# Substitutions in a minibinder against a cytochrome P460 domain

The target is a cytochrome P460 domain-containing protein from Trueperaceae.

Target sequence: MWRRWILAGLLMTVTLVGAQGARLGLPAEIADYFTWERANPQKDLEESAHPLVKDIYIDELAAQSALEASFPYGEGSTLIKERMNPETLQVTTLYAMRKVAGFDPDNGDWQYAVFEREDAGDFGGGWMSAENAGMCVGCHVKAKDTDYTFLSYLGE

Starting minibinder: QEPLSRRERRDRLRRLKAAYRAARDFLERNPDEFGPGATPEEFLRQLFRRLRDDPEELDRAEDFFLP

Every structure and every effect on binding described here comes from computation, not from experiment.

## 1. L13R

L13, in the binder's first helix, packs against target E37. The binder with L13R is a weaker predicted hit than its parent, the starting design, which is kept. Arginine might seem to suit a nearby glutamate, but the variant has no reliable pose from which to read a cause.

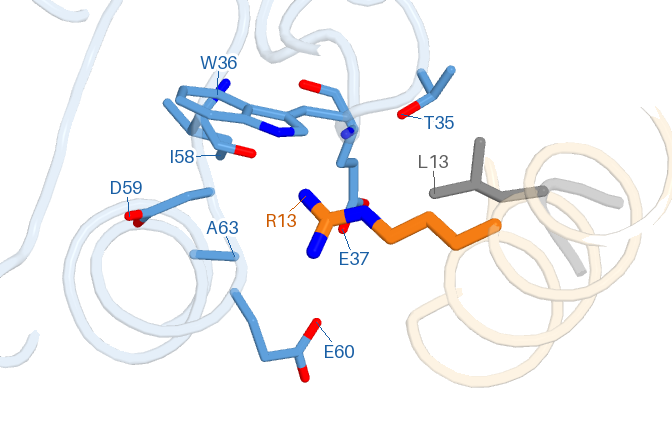
L13R overlaid on the parent's pose near target T35, W36, E37 and E60, with the old side chain gray, the new one orange and target residues blue. These views use one predicted model apiece and draw its polar contacts as dashes; the text counts only contacts that most of the models share.

## 2. L16A

Binder L16, also in helix 1, makes no lasting contact with the target. L16A is predicted to enhance affinity, and the variant becomes the parent. Alanine makes no steady contact either, but binder F26 now packs on target L7. Any benefit is probably indirect, perhaps through how the helices settle together.

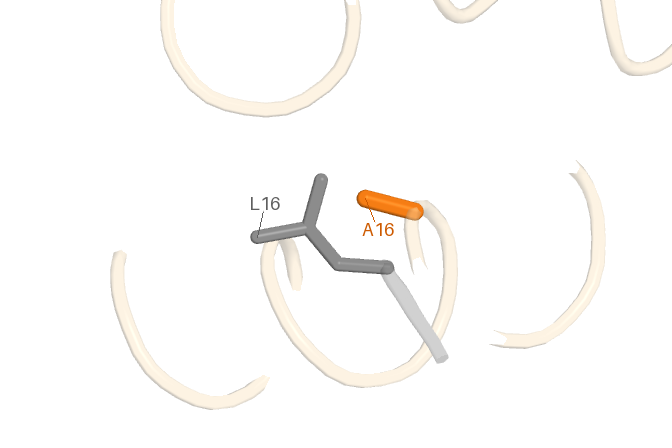
L16A, with no target residue near enough to be drawn.

## 3. K17R + P40M

Binder K17 rests on target T35, while P40 in helix 2 has no stable contact. The computed affinity of K17R + P40M far exceeds the parent's, and both substitutions are carried forward.

R17 keeps the packing, hydrogen-bonds to the backbone of target T35 and forms a salt bridge with target E60. Arginine's broad guanidinium group suits such double duty. M40 makes no steady contact, but replacing proline could help the helix, so neither change can take sole credit.

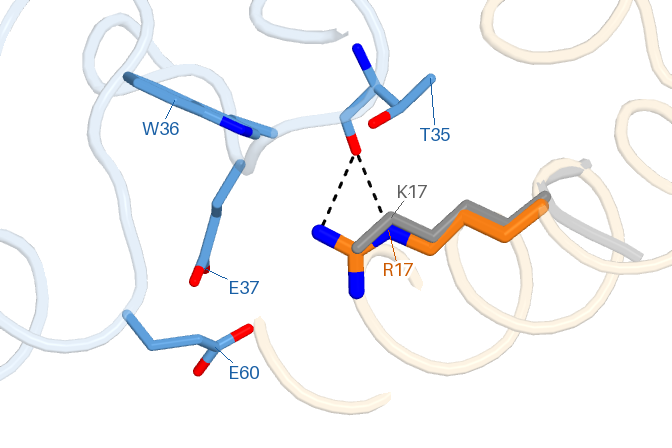
K17R beside target T35, W36, E37 and E60.

## 4. R17V + A38V + F65M

Binder R17 engages target T35 and E60, A38 packs on target A19 and Q20, and F65 grazes target L10. The prediction for this variant is a large loss of binding, so the parent stands.

In a shifted pose, V38 only brushes target V17 and M65 lies against target W2. V17 of the binder still packs on target T35 but has neither the hydrogen bond nor the salt bridge, a plausible cost that cannot be separated from the other changes.

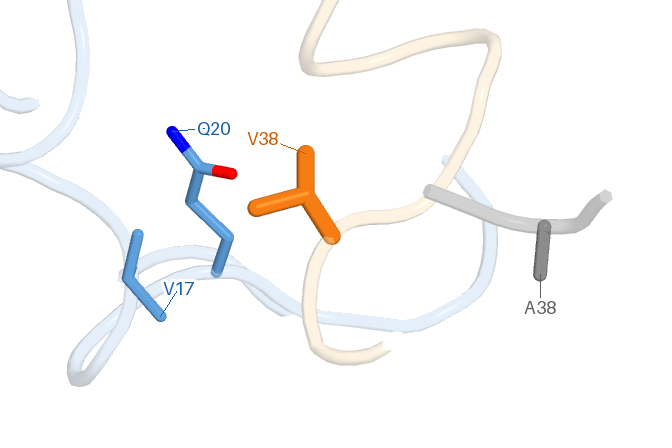
A38V near target V17 and Q20, with the parent overlaid on the new pose.

## 5. E42R + R45G + F64Y

In helix 2, binder E42 pairs with target R117 and packs on A120. Binder R45 pairs with target E82 and packs on L24 and F34, while F64 has no steady partner. The variant is a much weaker predicted hit and is dropped.

The pose moves, R42 and Y64 find no lasting contact, and G45 scarcely reaches target F34. Reversing the charge opposite target R117 and removing a well-engaged arginine are both likely costs; glycine may also loosen the helix.

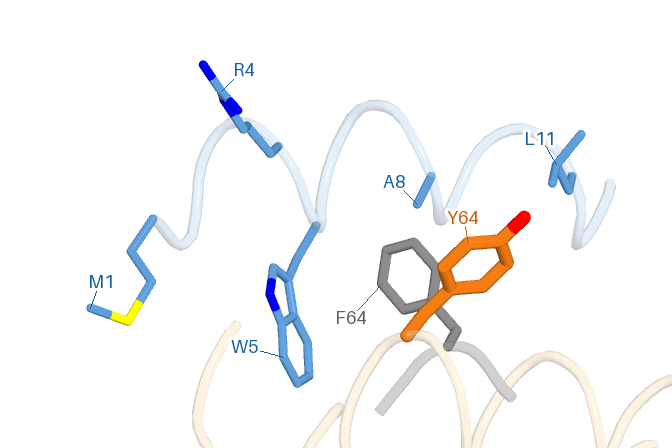
F64Y near target M1, R4, W5, A8 and L11.

## 6. L47F

Binder L47, in helix 2, packs on target L11. L47F is predicted to reduce affinity sharply, and leucine stays. Phenylalanine makes no steady contact, the pose shifts, and binder F34 leaves target L16. The rigid ring may not fit where the branched leucine does.

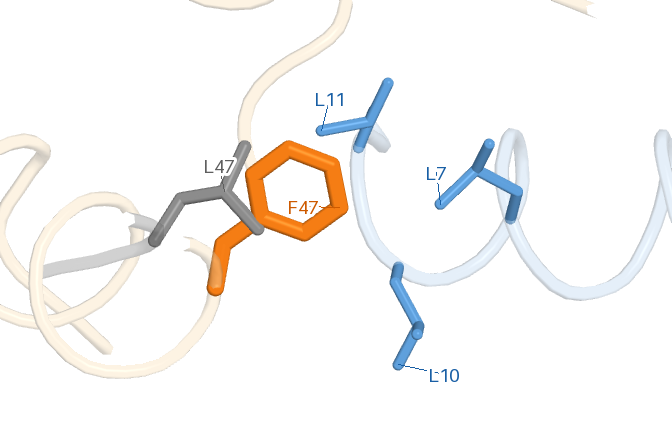
L47F near target L7, L10 and L11.

## 7. R50S

Binder R50 hydrogen-bonds to the backbone of target L10. The modelled affinity with R50S roughly equals that of the parent, which is retained. Serine loses the bond, and the pose shifts, giving up some packing while binder L47 meets target W5. The bond appears dispensable.

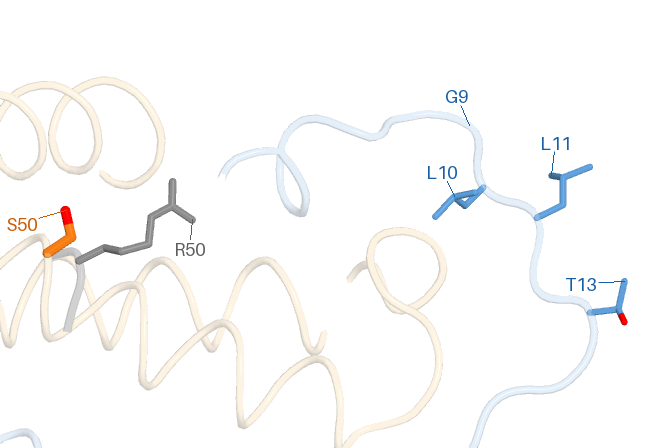
R50S near target G9, L10, L11 and T13.

## 8. E33L + T39E

Binder E33, in a loop, has no stable contact, whereas T39 packs along target L16, V17 and G18. The prediction is essentially no change in binding, and the parent remains. The binder repositions, and neither new residue holds on to the target, suggesting that packing on this target loop contributes little.

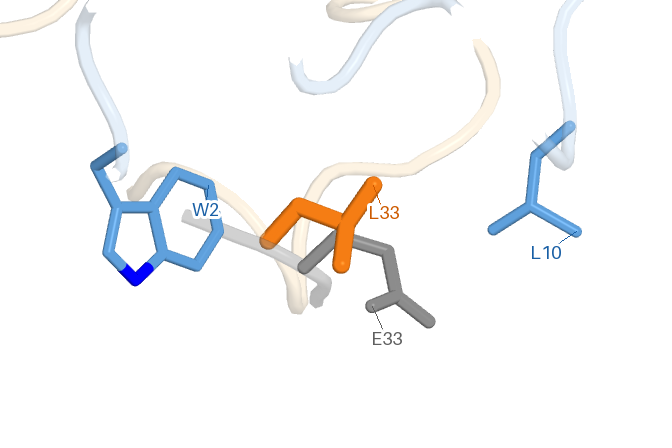
E33L near target W2 and L10, with the parent overlaid on the new pose.

## 9. A19V + E42D + Q46L

Binder A19 has no steady contact, E42 pairs with target R117 and packs on A120, and Q46 grazes target Q90. The variant is a stronger predicted hit and becomes the parent.

D42 keeps the salt bridge with a shorter side chain, L46 brushes target L89, and V19 has no lasting partner. Binder R45 gains a hydrogen bond to the backbone of target L89 and no longer sits near the like charge of target R117. Binder Y20 also gains packing on target D32. This better seating may explain the gain, though no single substitution is isolated.

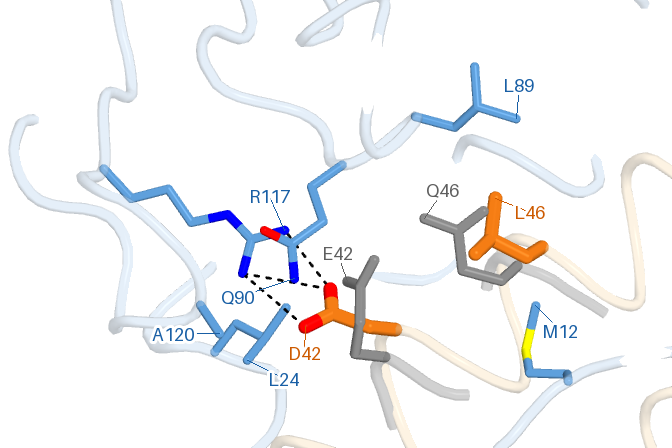
E42D and Q46L near target L89, Q90, R117 and A120.

## 10. E41K + E57T

Binder E41 forms a salt bridge with target R23 and packs on R23 and L24; E57, in helix 3, just reaches target L10. The pair is predicted to reduce affinity greatly and is not kept.

In a shifted pose, K41 packs on target L24 and F34 and pairs with target D32, while T57 still only grazes target L10. The charge reversal is the likelier cause: a new salt bridge need not repay the loss of an old one.

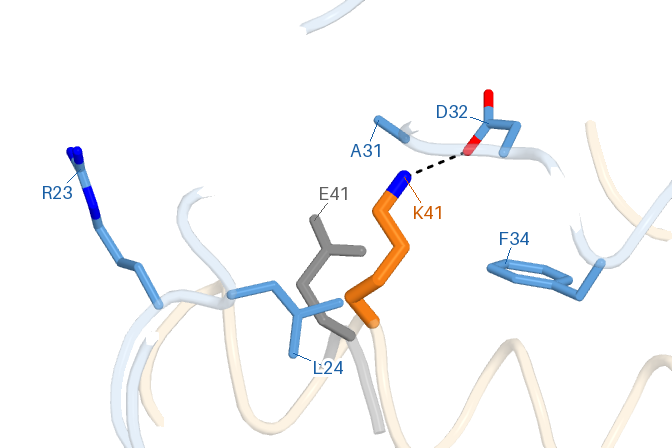
E41K among target R23, L24, D32 and F34.

## 11. R24E + R45Y

Binder R24 lies near the like charge of target R23. Binder R45 packs on target F34, M84 and V91, pairs with E82 and bonds to the L89 backbone. The variant's computed affinity falls far short of the parent's, which stays in place.

E24 barely meets target R23. Y45 packs on target A22 and F34 and hydrogen-bonds to E82, but offers no charge. The pose shifts, and binder Y20 loses target D32. As in variant 5, losing R45 is a plausible cause, though it is not tested alone.

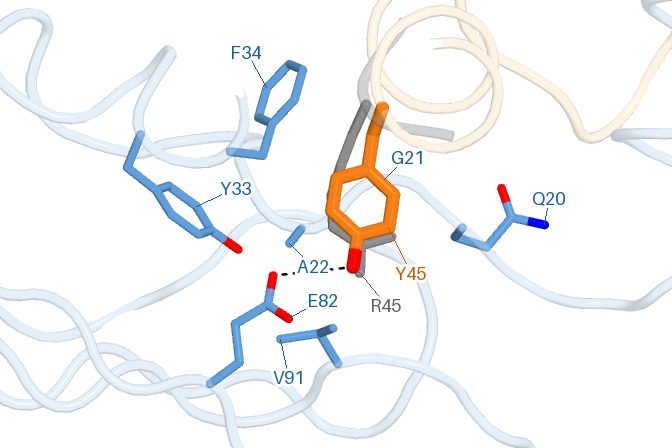
R45Y near target A22, F34, E82 and V91.

## 12. L13H

In the current parent, binder L13 lightly touches target T35, W36 and E37. The prediction for L13H is a large loss of binding, so leucine is retained.

Histidine bonds to the backbone of target T35 and packs on W36, but binder R52 loses its bond to the W36 backbone, and binder R10 its salt bridge to target E37. Together with L13R, this suggests that polar side chains here disturb their neighbours.

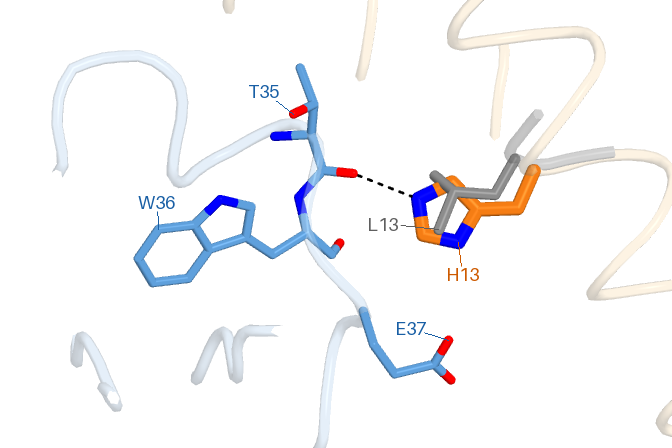
L13H beside target T35, W36 and E37.

## 13. R49I + F65V

Binder R49 pairs with target D55 and E82 and packs on M84, despite the nearby positive charge of target R38. Binder F65 packs on target W5. The variant is a weaker predicted hit, and the parent is kept.

I49 has no steady contact, and V65 only skims target R3 and I6. The pose shifts, and binder R52 loses its bonds to the target backbone. Leaving the acidic patch without R49 probably hurts, though the lost aromatic packing may too.

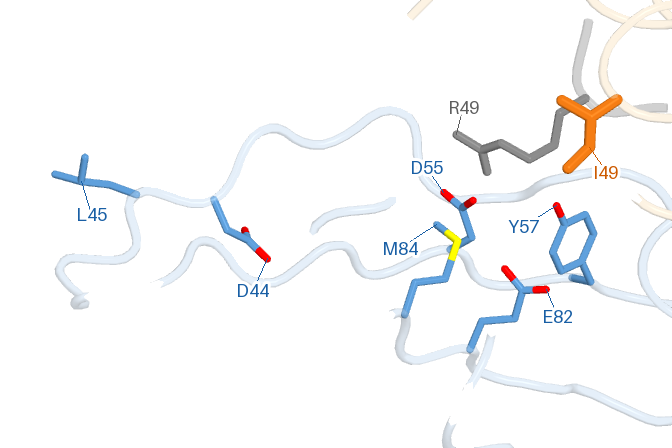
R49I near target D55, Y57, E82 and M84.

## 14. F64A

Binder F64, in helix 3, now packs on target W5. F64A is predicted to preserve affinity and does not displace the parent. Alanine rests on target W2 instead, so the ring appears unnecessary. Binder R10 loses its salt bridge with target E37 here too, making that a poor explanation for the L13H result.

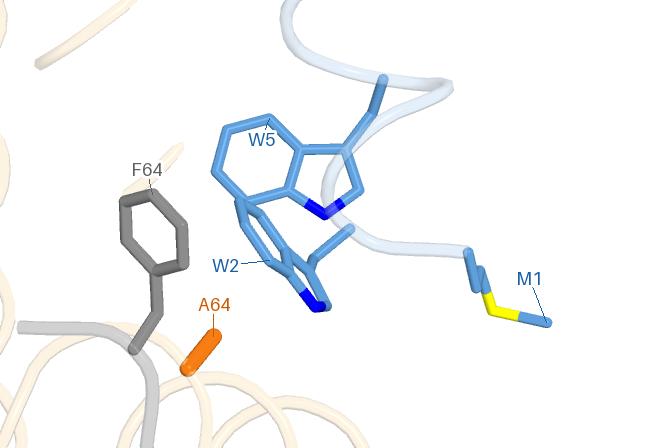
F64A near target M1, W2 and W5.

## 15. T39I

Binder T39 packs on target V14 in this parent. The modelled affinity with T39I matches the parent's, and threonine stays. Isoleucine packs on target L16 and V17, while binder F43 leaves target L10. As in variant 8, contacts with this loop seem to matter little.

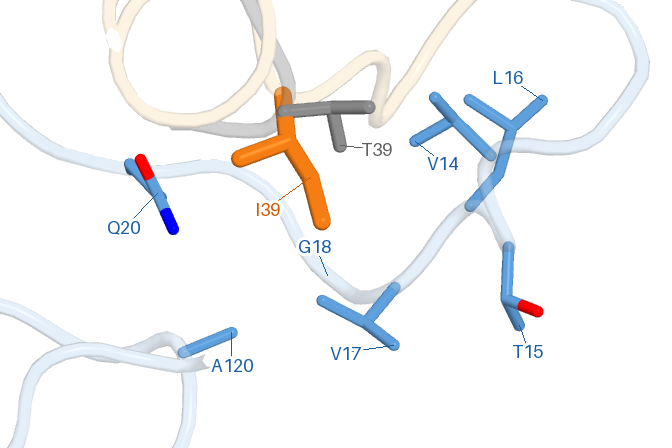
T39I beside target V14, L16 and V17.

## 16. R10Y + Y20R

Binder R10 forms salt bridges with target E37 and E60. Binder Y20 hydrogen-bonds to target D32 and packs on D32, F34 and T35. The predicted result is a large loss of binding, and the variant is set aside.

Y10 has no stable contact. R20 pairs with target D32 and still packs on F34 and T35, but brings positive charge near target R23. That repulsion, the missing ring or the lost charge at position 10 could each contribute.

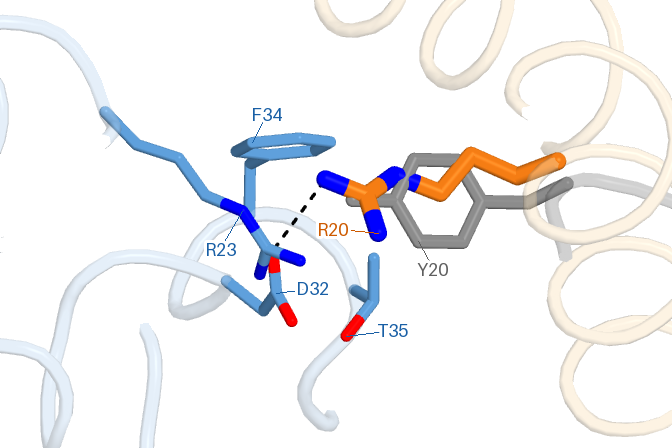
Y20R among target R23, D32, F34 and T35.

## 17. A38P + E57T

Binder A38 packs on target Q20, and E57 grazes target L10. The variant is a comparable predicted hit, leaving the parent unchanged. P38 barely reaches target L16, and T57 keeps only a glancing contact. Tolerance of E57T here strengthens the case against E41K in variant 10.

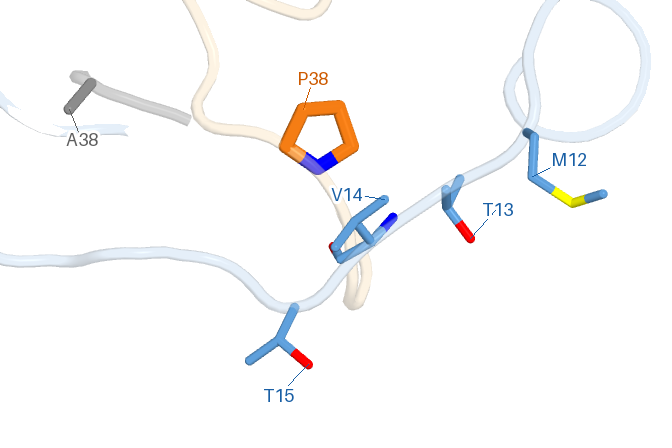
A38P near target M12, T13, V14 and T15, with the parent overlaid on the new pose.

## 18. R24T + F48Y

Binder R24 sits near target R23, and F48 packs on target F34 and T35. The pair is predicted to reduce affinity severely and is not carried forward. No dependable pose emerges, so contacts cannot explain the result. Burying a hydroxyl at position 48 could be costly, but position 24 also changes in the unsuccessful variant 11.

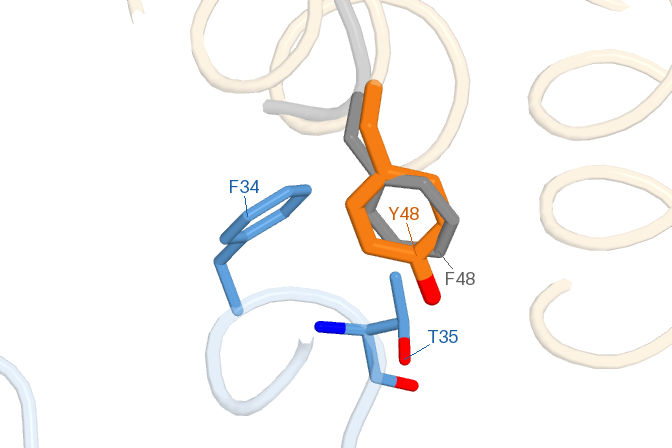
F48Y overlaid on the parent's pose beside target F34 and T35.

## The resulting design

Variant 9 is the best overall, carrying L16A + K17R + A19V + P40M + E42D + Q46L. It is predicted to bind far better than the starting design, with a confidently modelled interface.

Final minibinder: QEPLSRRERRDRLRRARAVYRAARDFLERNPDEFGPGATMEDFLRLLFRRLRDDPEELDRAEDFFLP

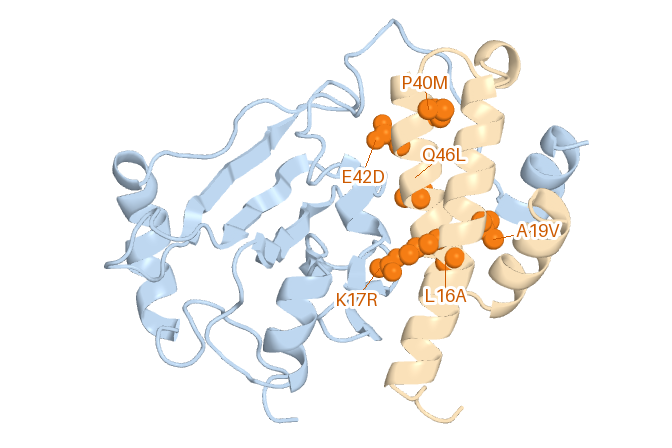
The final complex, with the target pale blue, the binder pale orange and side chains that differ from the start as orange spheres.

## What the target wants

The predictions favor a binder that covers target F34 and T35 and matches the charges around them. Binder Y20 and F48 supply aromatic packing, while R17 and R52 hydrogen-bond to the target backbone along F34 to W36. Arginines at binder positions 10, 45 and 49 meet the target's acidic E37, E60, E82 and D55. Acidic residues at binder positions 41, 42 and 53 answer target R23, R117 and R38. Much of this rests on combined substitutions, and R52 and D53 are never varied.

Leucine is preferred to the alternatives tried at binder positions 13 and 47, and alanine to leucine at 16. Positions 33, 38, 39, 50, 57 and 64, mostly facing the target's N-terminal stretch, tolerate change. The predictions discourage charge reversal at 41 or 42, removal of the interface arginines at 10, 17, 45 or 49, polar residues at 13 and an aromatic ring at 47.